The target was the sporulation protein YabP from Bacillota, or possibly one domain of it. The site lay mainly on strands, where hydrophobic side chains sat among acidic ones, and the binder was a 120-residue nanobody.

Target sequence: MPMQDDKNTVKKVHNIILEDRRSLTVSGVSDVDSFDEQTVMLYTELGELTIRGTDLHMNKLNVETGDVSIEGNISSLSYQDEVPRGSGGFMGRLFR

Starting nanobody: EVQLAESGGGLVEPGGSLRLSCAASGRIKRIFVMGWGRQAPGKQRELVATIGRRGRTNYVDSVKGRFTISRDNAKNTVYLQMNSLKPEDTAVYYCNALRQTYDGYGEESWGQGTQVTVSS

Predicted structure:
């Protein structure tokens, strides 16, 4: 596969840059599912990202470029994957 | 440049129902989250319910089972069906929206508010 010809329409890369637990930049964002001062939920290529904290507000928000920036006091970031249809999740482990 | 217009408030007896609606208009690129907040006299505004474009809903505990939020994405309109109303629900209800501006910034907008009064 040529390096420049690997499907120039490739999905955007998902990165997270958190500075001082106050300034958060996220790339590869396709939607905002929920938003308030304590919780932001973003859809990304790698799963739904939940950001929790206080005094959260959104600055940059552009789903065409996939860029989001969030300011506030950030306490946690976590991903929530879709639960497989019983093949890879908790139920899948029980029935193998 | 974006206006949020609430309607449907009023005076109702305890146990009654009201349906609020809020239409967004103006220069709209994309609205991600719509919702409702409320502010009772002497209290801070609290978020009541939100709904994302894909239908994820969130509610404050005090209204779960009684209030239902819905939206019509084609009309940029959000609704709040309020059933089993209590005097504690008395407040000004504000429509809320998170949108992407044409410049690629997030903007949270709030409406002017509609009064809901629950009293006998």
């Amino acid at each position: 596969m040529p390096m420049q010809d690997d499907k120039n329409t490739v999905k955007k890369v998902h990165n997270i840059i958190l500075e001082d637990r106050r300034s958060l930049t996220v790339s590869g964002v396709s939607d905002v599912d929920s938003f308030d001062e304590q919780t932001v939920m973003l859809y990304t290529e790698l799963g739904e990202l939940t950001i929790r904290g206080t005094d959260l507000h959104m600055n940059k928000l552009n789903v065409e470029t996939g860029d989001v920036s969030i300011e506030g006091n950030i306490s946690s970031l976590s991903y929530q994957d879709e639960v497989p249809r019983g093949s890879g999740g908790f139920m899948g482990r029980l029935f193998r | 440049e974006v206006q949020l217009a609430e309607s449907g408030g009023g005076l109702v007896e305890p146990g009654g129902s009201l349906r609020l609606s809020c239409a967004a208009s103006g220069r709209i690129k994309r609205i991600f989250v719509m919702g409702w907040g409320r502010q009772a006299p002497g209290k801070q505004r609290e978020l009541v319910a939100t709904i994302g474009r894909r239908g994820r809903t969130n509610y404050v505990d005090s209204v779960k089972g009684r209030f239902t939020i819905s939206r019509d994405n084609a009309k940029n309109t959000v609704y709040l069906q309020m059933n089993s109303l209590k005097p504690e629900d008395t407040a000004v209800y504000y429509c809320n929206a998170l949108r992407q501006t044409y410049d690629g910034y997030g903007e949270e907008s709030w409406g002017q508010g509609t009064q809901v009064t629950v009293s006998s």

Residues are numbered sequentially along each chain, not by an antibody scheme. All structures and binding effects described here were computed, not measured. At the start, CDR1 met target D31–S34 and L61–E64, CDR2 reached D33, S34, M41, Y43 and E48, and CDR3 ran alongside M58–E64, forming backbone hydrogen bonds with N59 and L61.

In the first trial, R56→F in CDR2 increased predicted affinity and was kept. The arginine had lain against target D33 and M41 and formed salt bridges with D33 and E48. Phenylalanine preserved the packing, while binder R54 took over both salt bridges. One arginine apparently sufficed for these acids, leaving position 56 to a ring well suited to methionine.

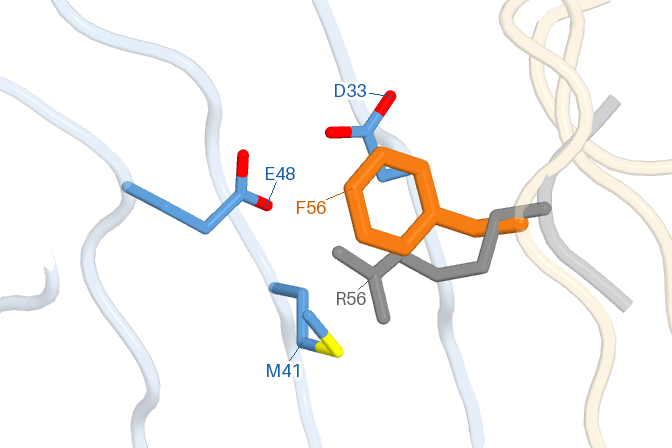
R56→F near target D33, M41 and E48, with the old side chain gray, the new one orange and target residues blue. Here and below, any dashes link polar atoms that lie close in one sampled model; the text counts only contacts that most of the models share.

With F32→Q in CDR1, predicted affinity was much lower. The ring had rested against target D31, V32, L61 and V63, a largely hydrophobic patch that a polar amide probably covered less well. The variant could not be placed reliably and was dropped.

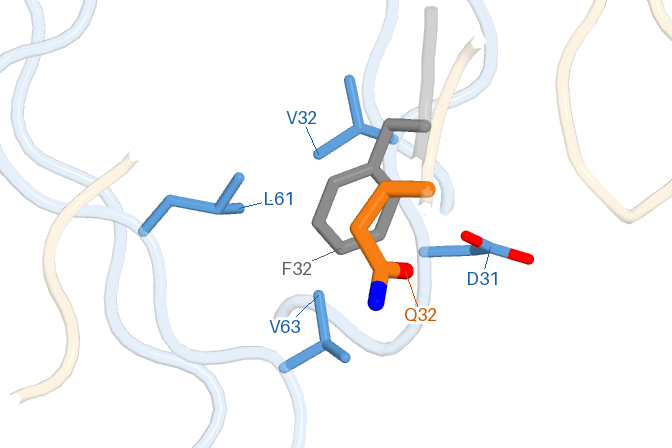
F32→Q near target D31, V32, L61 and V63.

The pair F32→Q/G106→A was predicted to stabilize the complex, and both mutations were carried forward. Q32 touched only target V32, and binder R30 lost its packing against V63. In CDR3, A106 retained the backbone hydrogen bond to target N59 and added contacts with M58 and L61. Given the result for F32→Q alone, the added methyl group probably more than compensated by covering these hydrophobic residues.

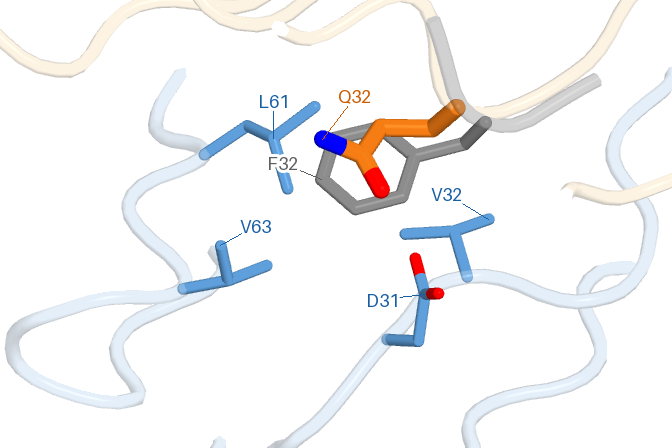
F32→Q, from the paired mutations, near target D31, V32, L61 and V63.

Y105→K in CDR3 was expected to give a much weaker binder than the best design so far. Tyrosine had lain against target N59 and K60, whereas the variant had no dependable binding mode. Losing the ring and placing a positive charge beside K60 may both have contributed.

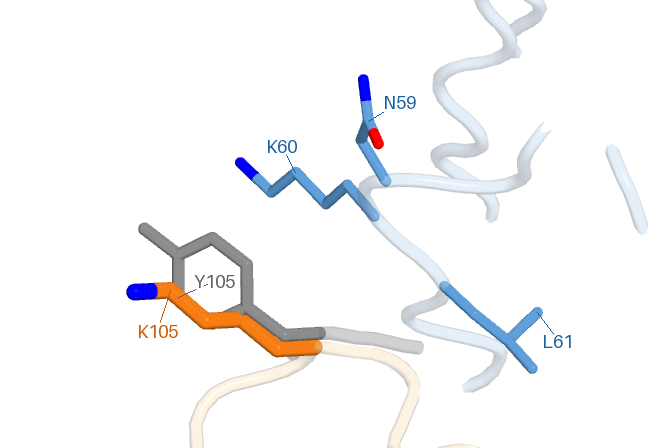
Y105→K near target N59, K60 and L61.

F56→G lowered predicted affinity sharply. The ring had covered target D33, S34 and M41, but glycine only grazed D33, and binder R54 lost both salt bridges. Bulk at position 56 therefore seemed to support the neighboring arginine as well as supply packing.

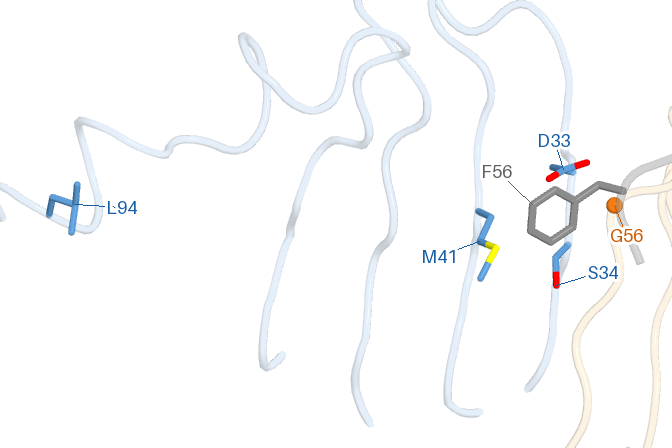
F56→G near target D33, S34 and M41.

Q100→L in CDR3 was predicted to destabilize the complex greatly. Glutamine had contacted target L61 and N62 and hydrogen-bonded to N62, E64 and the backbone of V63. A leucine side chain cannot form such bonds, which may explain why no reliable arrangement emerged.

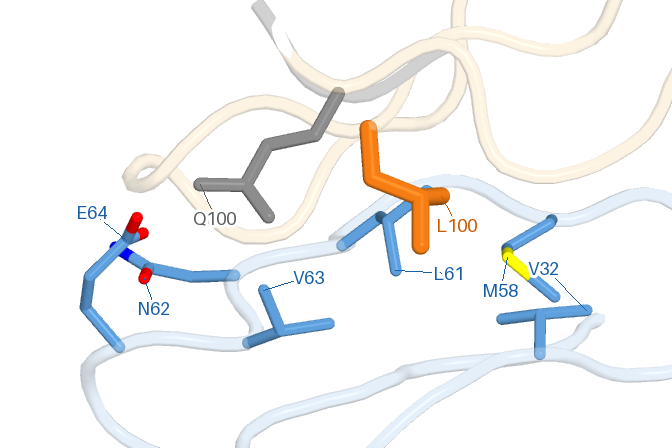
Q100→L, with the variant laid onto the earlier pose, near target L61, N62, V63 and E64.

Predicted affinity decreased with V33→L in CDR1. Valine had touched target V32 and S34; leucine also reached D33 and F35, and binder N58 gained a hydrogen bond to S34. These added contacts did not explain the decline, although the longer side chain may have crowded the strand.

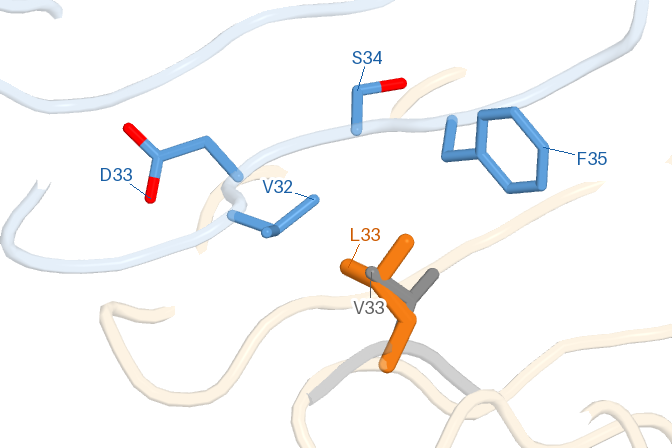
V33→L near target V32, D33, S34 and F35.

E108→W in CDR3 was expected to make a stronger binder and was retained. Glutamate had only brushed target F35, whereas tryptophan lay against F35, D36 and E37. The change plausibly helped by adding a broad aromatic surface and removing a negative charge near two acids. Binder K29 gained a salt bridge to E64, and R30 and Q32 regained packing, while the R53 salt bridge to D31 and the Q100 hydrogen bond to N62 were lost.

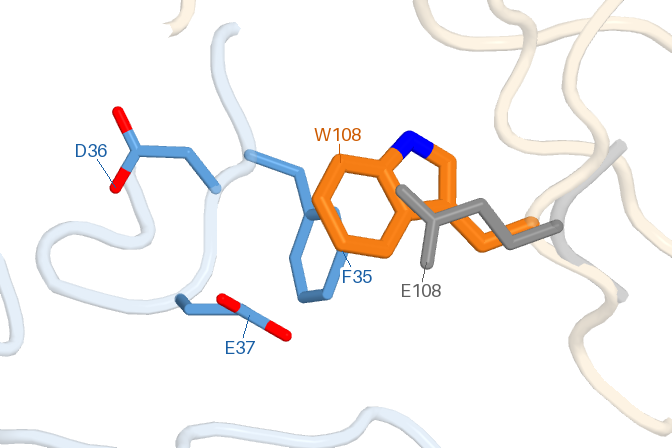
E108→W, with the old binder laid onto the new pose, near target F35, D36 and E37.

G104→D in CDR3 gave lower predicted affinity. Aspartate kept the backbone hydrogen bond to target L61 and added packing and a hydrogen bond with N62. However, binder L47 lost contact with target D36, and W108 with E37. Replacing the flexible glycine may have altered how the loop sat.

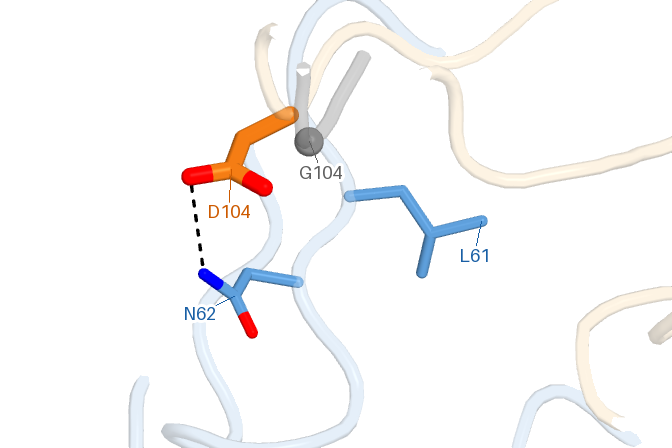
G104→D near target L61 and N62.

For F56→E, the predicted result was a much weaker binder. Phenylalanine had contacted target D33, M41 and V83, but glutamate found no lasting partner, and the nanobody shifted on the target. A carboxylate was probably repelled by D33 and E48, besides being a poor substitute for the ring.

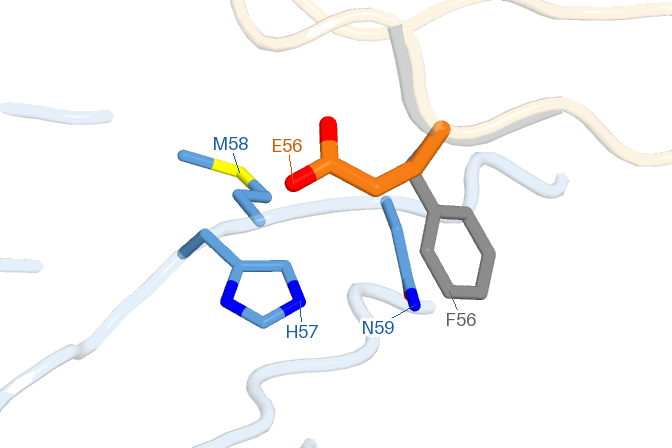
F56→E, with the old binder laid onto the new pose, shown with target H57, M58 and N59.

G52→Y in CDR2 caused a large decrease in predicted affinity. Glycine had made only marginal contact with target D33, and the tyrosine variant could not be positioned with confidence. There was probably too little room against the strand for a large ring.

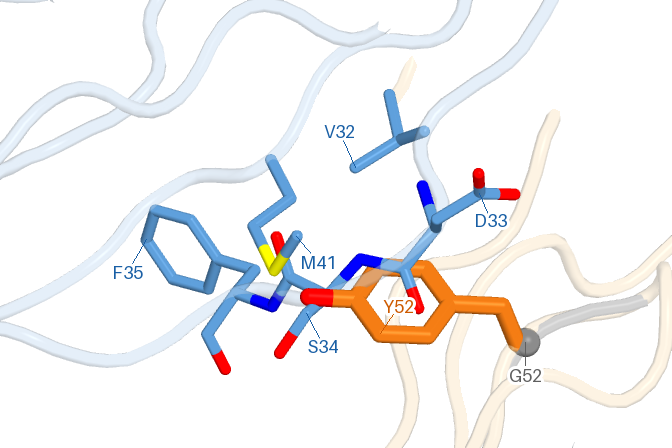
G52→Y, with the variant laid onto the earlier pose, near target V32–F35 and M41.

R54→N in CDR2 was predicted to destabilize the complex severely. Arginine had formed salt bridges with target D33 and E48 and leaned against Y43, while the shorter, neutral asparagine merely skimmed D31. The nanobody moved and lost CDR1 contacts with V32, V63 and E64, suggesting that R54 anchored the whole arrangement.

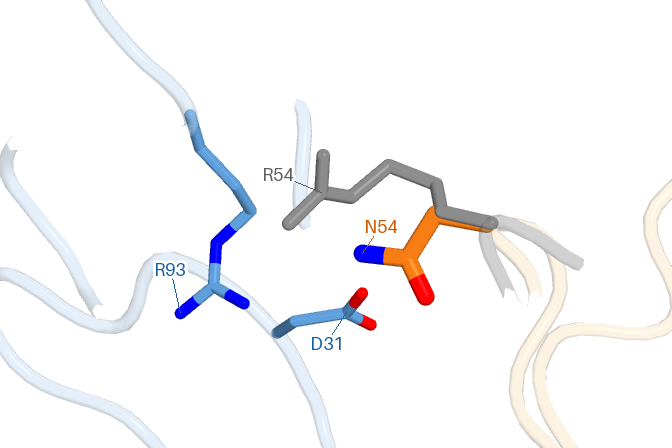
R54→N, with the old binder laid onto the new pose, shown with target D31 and R93.

Y105→F left predicted affinity about the same and was not adopted. Tyrosine had rested against target K60, and phenylalanine made light contact with N59, K60 and L61. The hydroxyl thus appeared dispensable, and the earlier lysine result more likely reflected charge or loss of the ring.

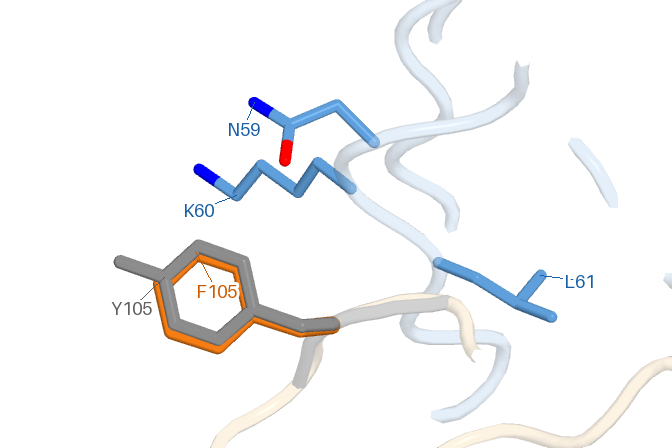
Y105→F near target N59, K60 and L61.

With I51→W in CDR2, predicted affinity was essentially unchanged, and isoleucine stayed. Neither side chain made persistent contact with the target. Binder T50 and R53 gained interactions with target S34 and D31, while CDR1 lost contacts with V32, V63 and E64, changes that may have offset each other.

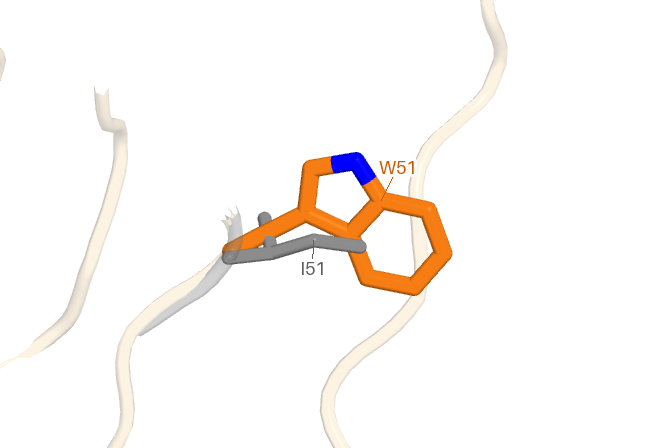
I51→W, with no target residue close enough to be drawn.

T50→V in CDR2 was expected to yield a far weaker binder. Threonine had touched target S34 and F35 only lightly, yet the similarly sized valine left the binding mode unresolved. The hydroxyl, which bonded to S34 in some other designs, may have mattered more than those faint contacts implied.

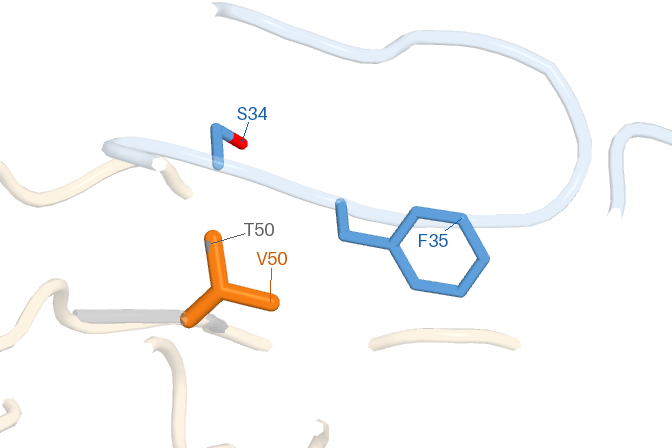
T50→V, with the variant laid onto the earlier pose, near target S34 and F35.

Predicted affinity was much lower for L98→I/Y105→L, both in CDR3. I98 kept contact with target F35 and M58 but lost V32, and L105 exchanged packing against K60 for glancing contacts with N59–L61. Binder A106 also lost contact with L61. Poorer hydrophobic coverage was a plausible cause, but neither mutation was tested alone.

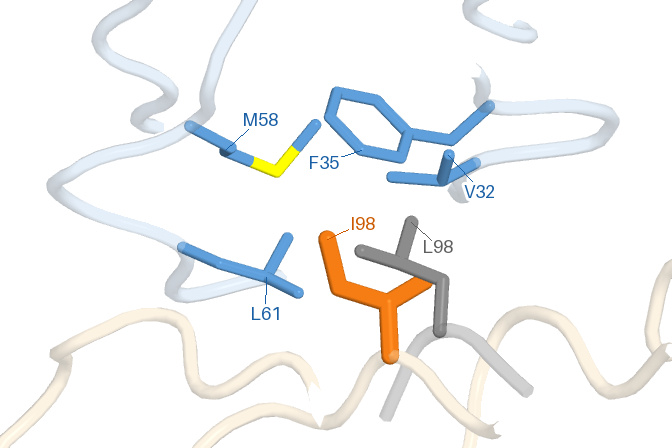
L98→I, from the paired mutations, near target V32, F35, M58 and L61.

F56→Y made no appreciable difference to predicted affinity, so phenylalanine remained. Tyrosine kept the contacts with target D33 and M41 and touched S34 in place of V83. Alongside the arginine, glycine and glutamate variants, this suggested that an aromatic ring was the useful feature, with or without a hydroxyl.

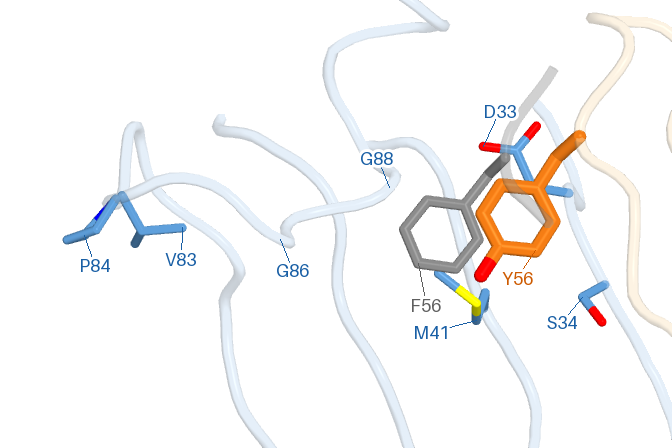
F56→Y near target D33, S34, M41 and V83.

R30→S in CDR1 increased predicted affinity and was kept. Arginine had lain against target V63 and formed a salt bridge with E64, whereas serine made no sustained contact, so the local interactions did not account for the gain. The benefit may have been indirect: binder R53 regained its salt bridge to D31 and F56 added contact with S34, while K29 still paired with E64.

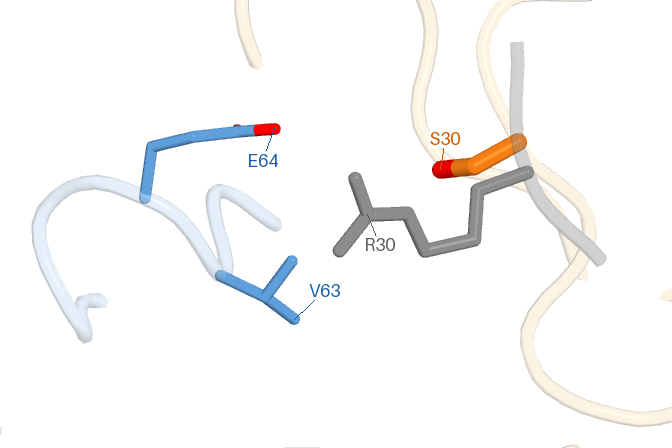
R30→S near target V63 and E64.

The best design overall carried R30→S/F32→Q/R56→F/G106→A/E108→W. It was expected to be a much stronger binder than the starting nanobody, and its interface was modelled with confidence.

Final nanobody: EVQLAESGGGLVEPGGSLRLSCAASGRIKSIQVMGWGRQAPGKQRELVATIGRRGFTNYVDSVKGRFTISRDNAKNTVYLQMNSLKPEDTAVYYCNALRQTYDGYAEWSWGQGTQVTVSS

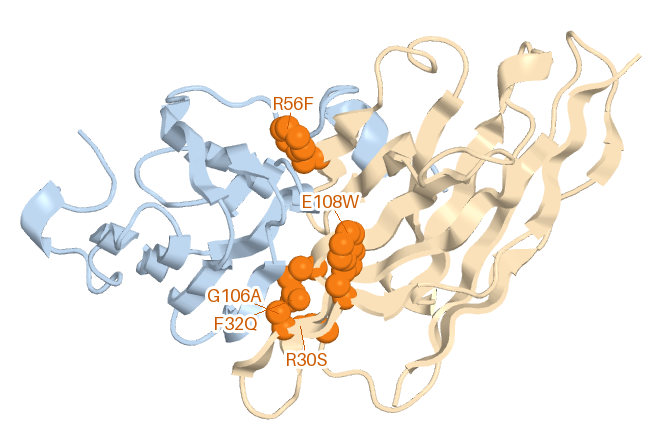
The final complex, with the target pale blue, the binder pale orange and side chains that differ from the start shown as orange spheres.

Overall, the predictions favored close-fitting nonpolar cover for the target's hydrophobic strand residues, flanked by specific polar contacts. On the binder, this meant L98 against target V32, F35, M58 and L61, alanine at 106 against M58 and L61, and tryptophan at 108 over F35–E37. An aromatic ring suited position 56, beside M41, and position 105, beside K60. The main polar anchors appeared to be R54, paired with target D33 and E48, and Q100, bonded to E64 and the V63 backbone. They were joined by backbone hydrogen bonds from positions 104 and 106, the T50 hydroxyl near S34, and salt bridges from K29 and R53 to E64 and D31. Position 30 needed no direct contact.

The predictions disfavored larger replacements for binder V33, G52 and G104, glycine or an acid at 56, lysine at 105, and loss of the polar groups at 50 and 100 or the charge at 54. Glutamine at 32 was tolerated only in designs that also carried A106. Extra contacts alone were not a dependable guide to higher predicted affinity.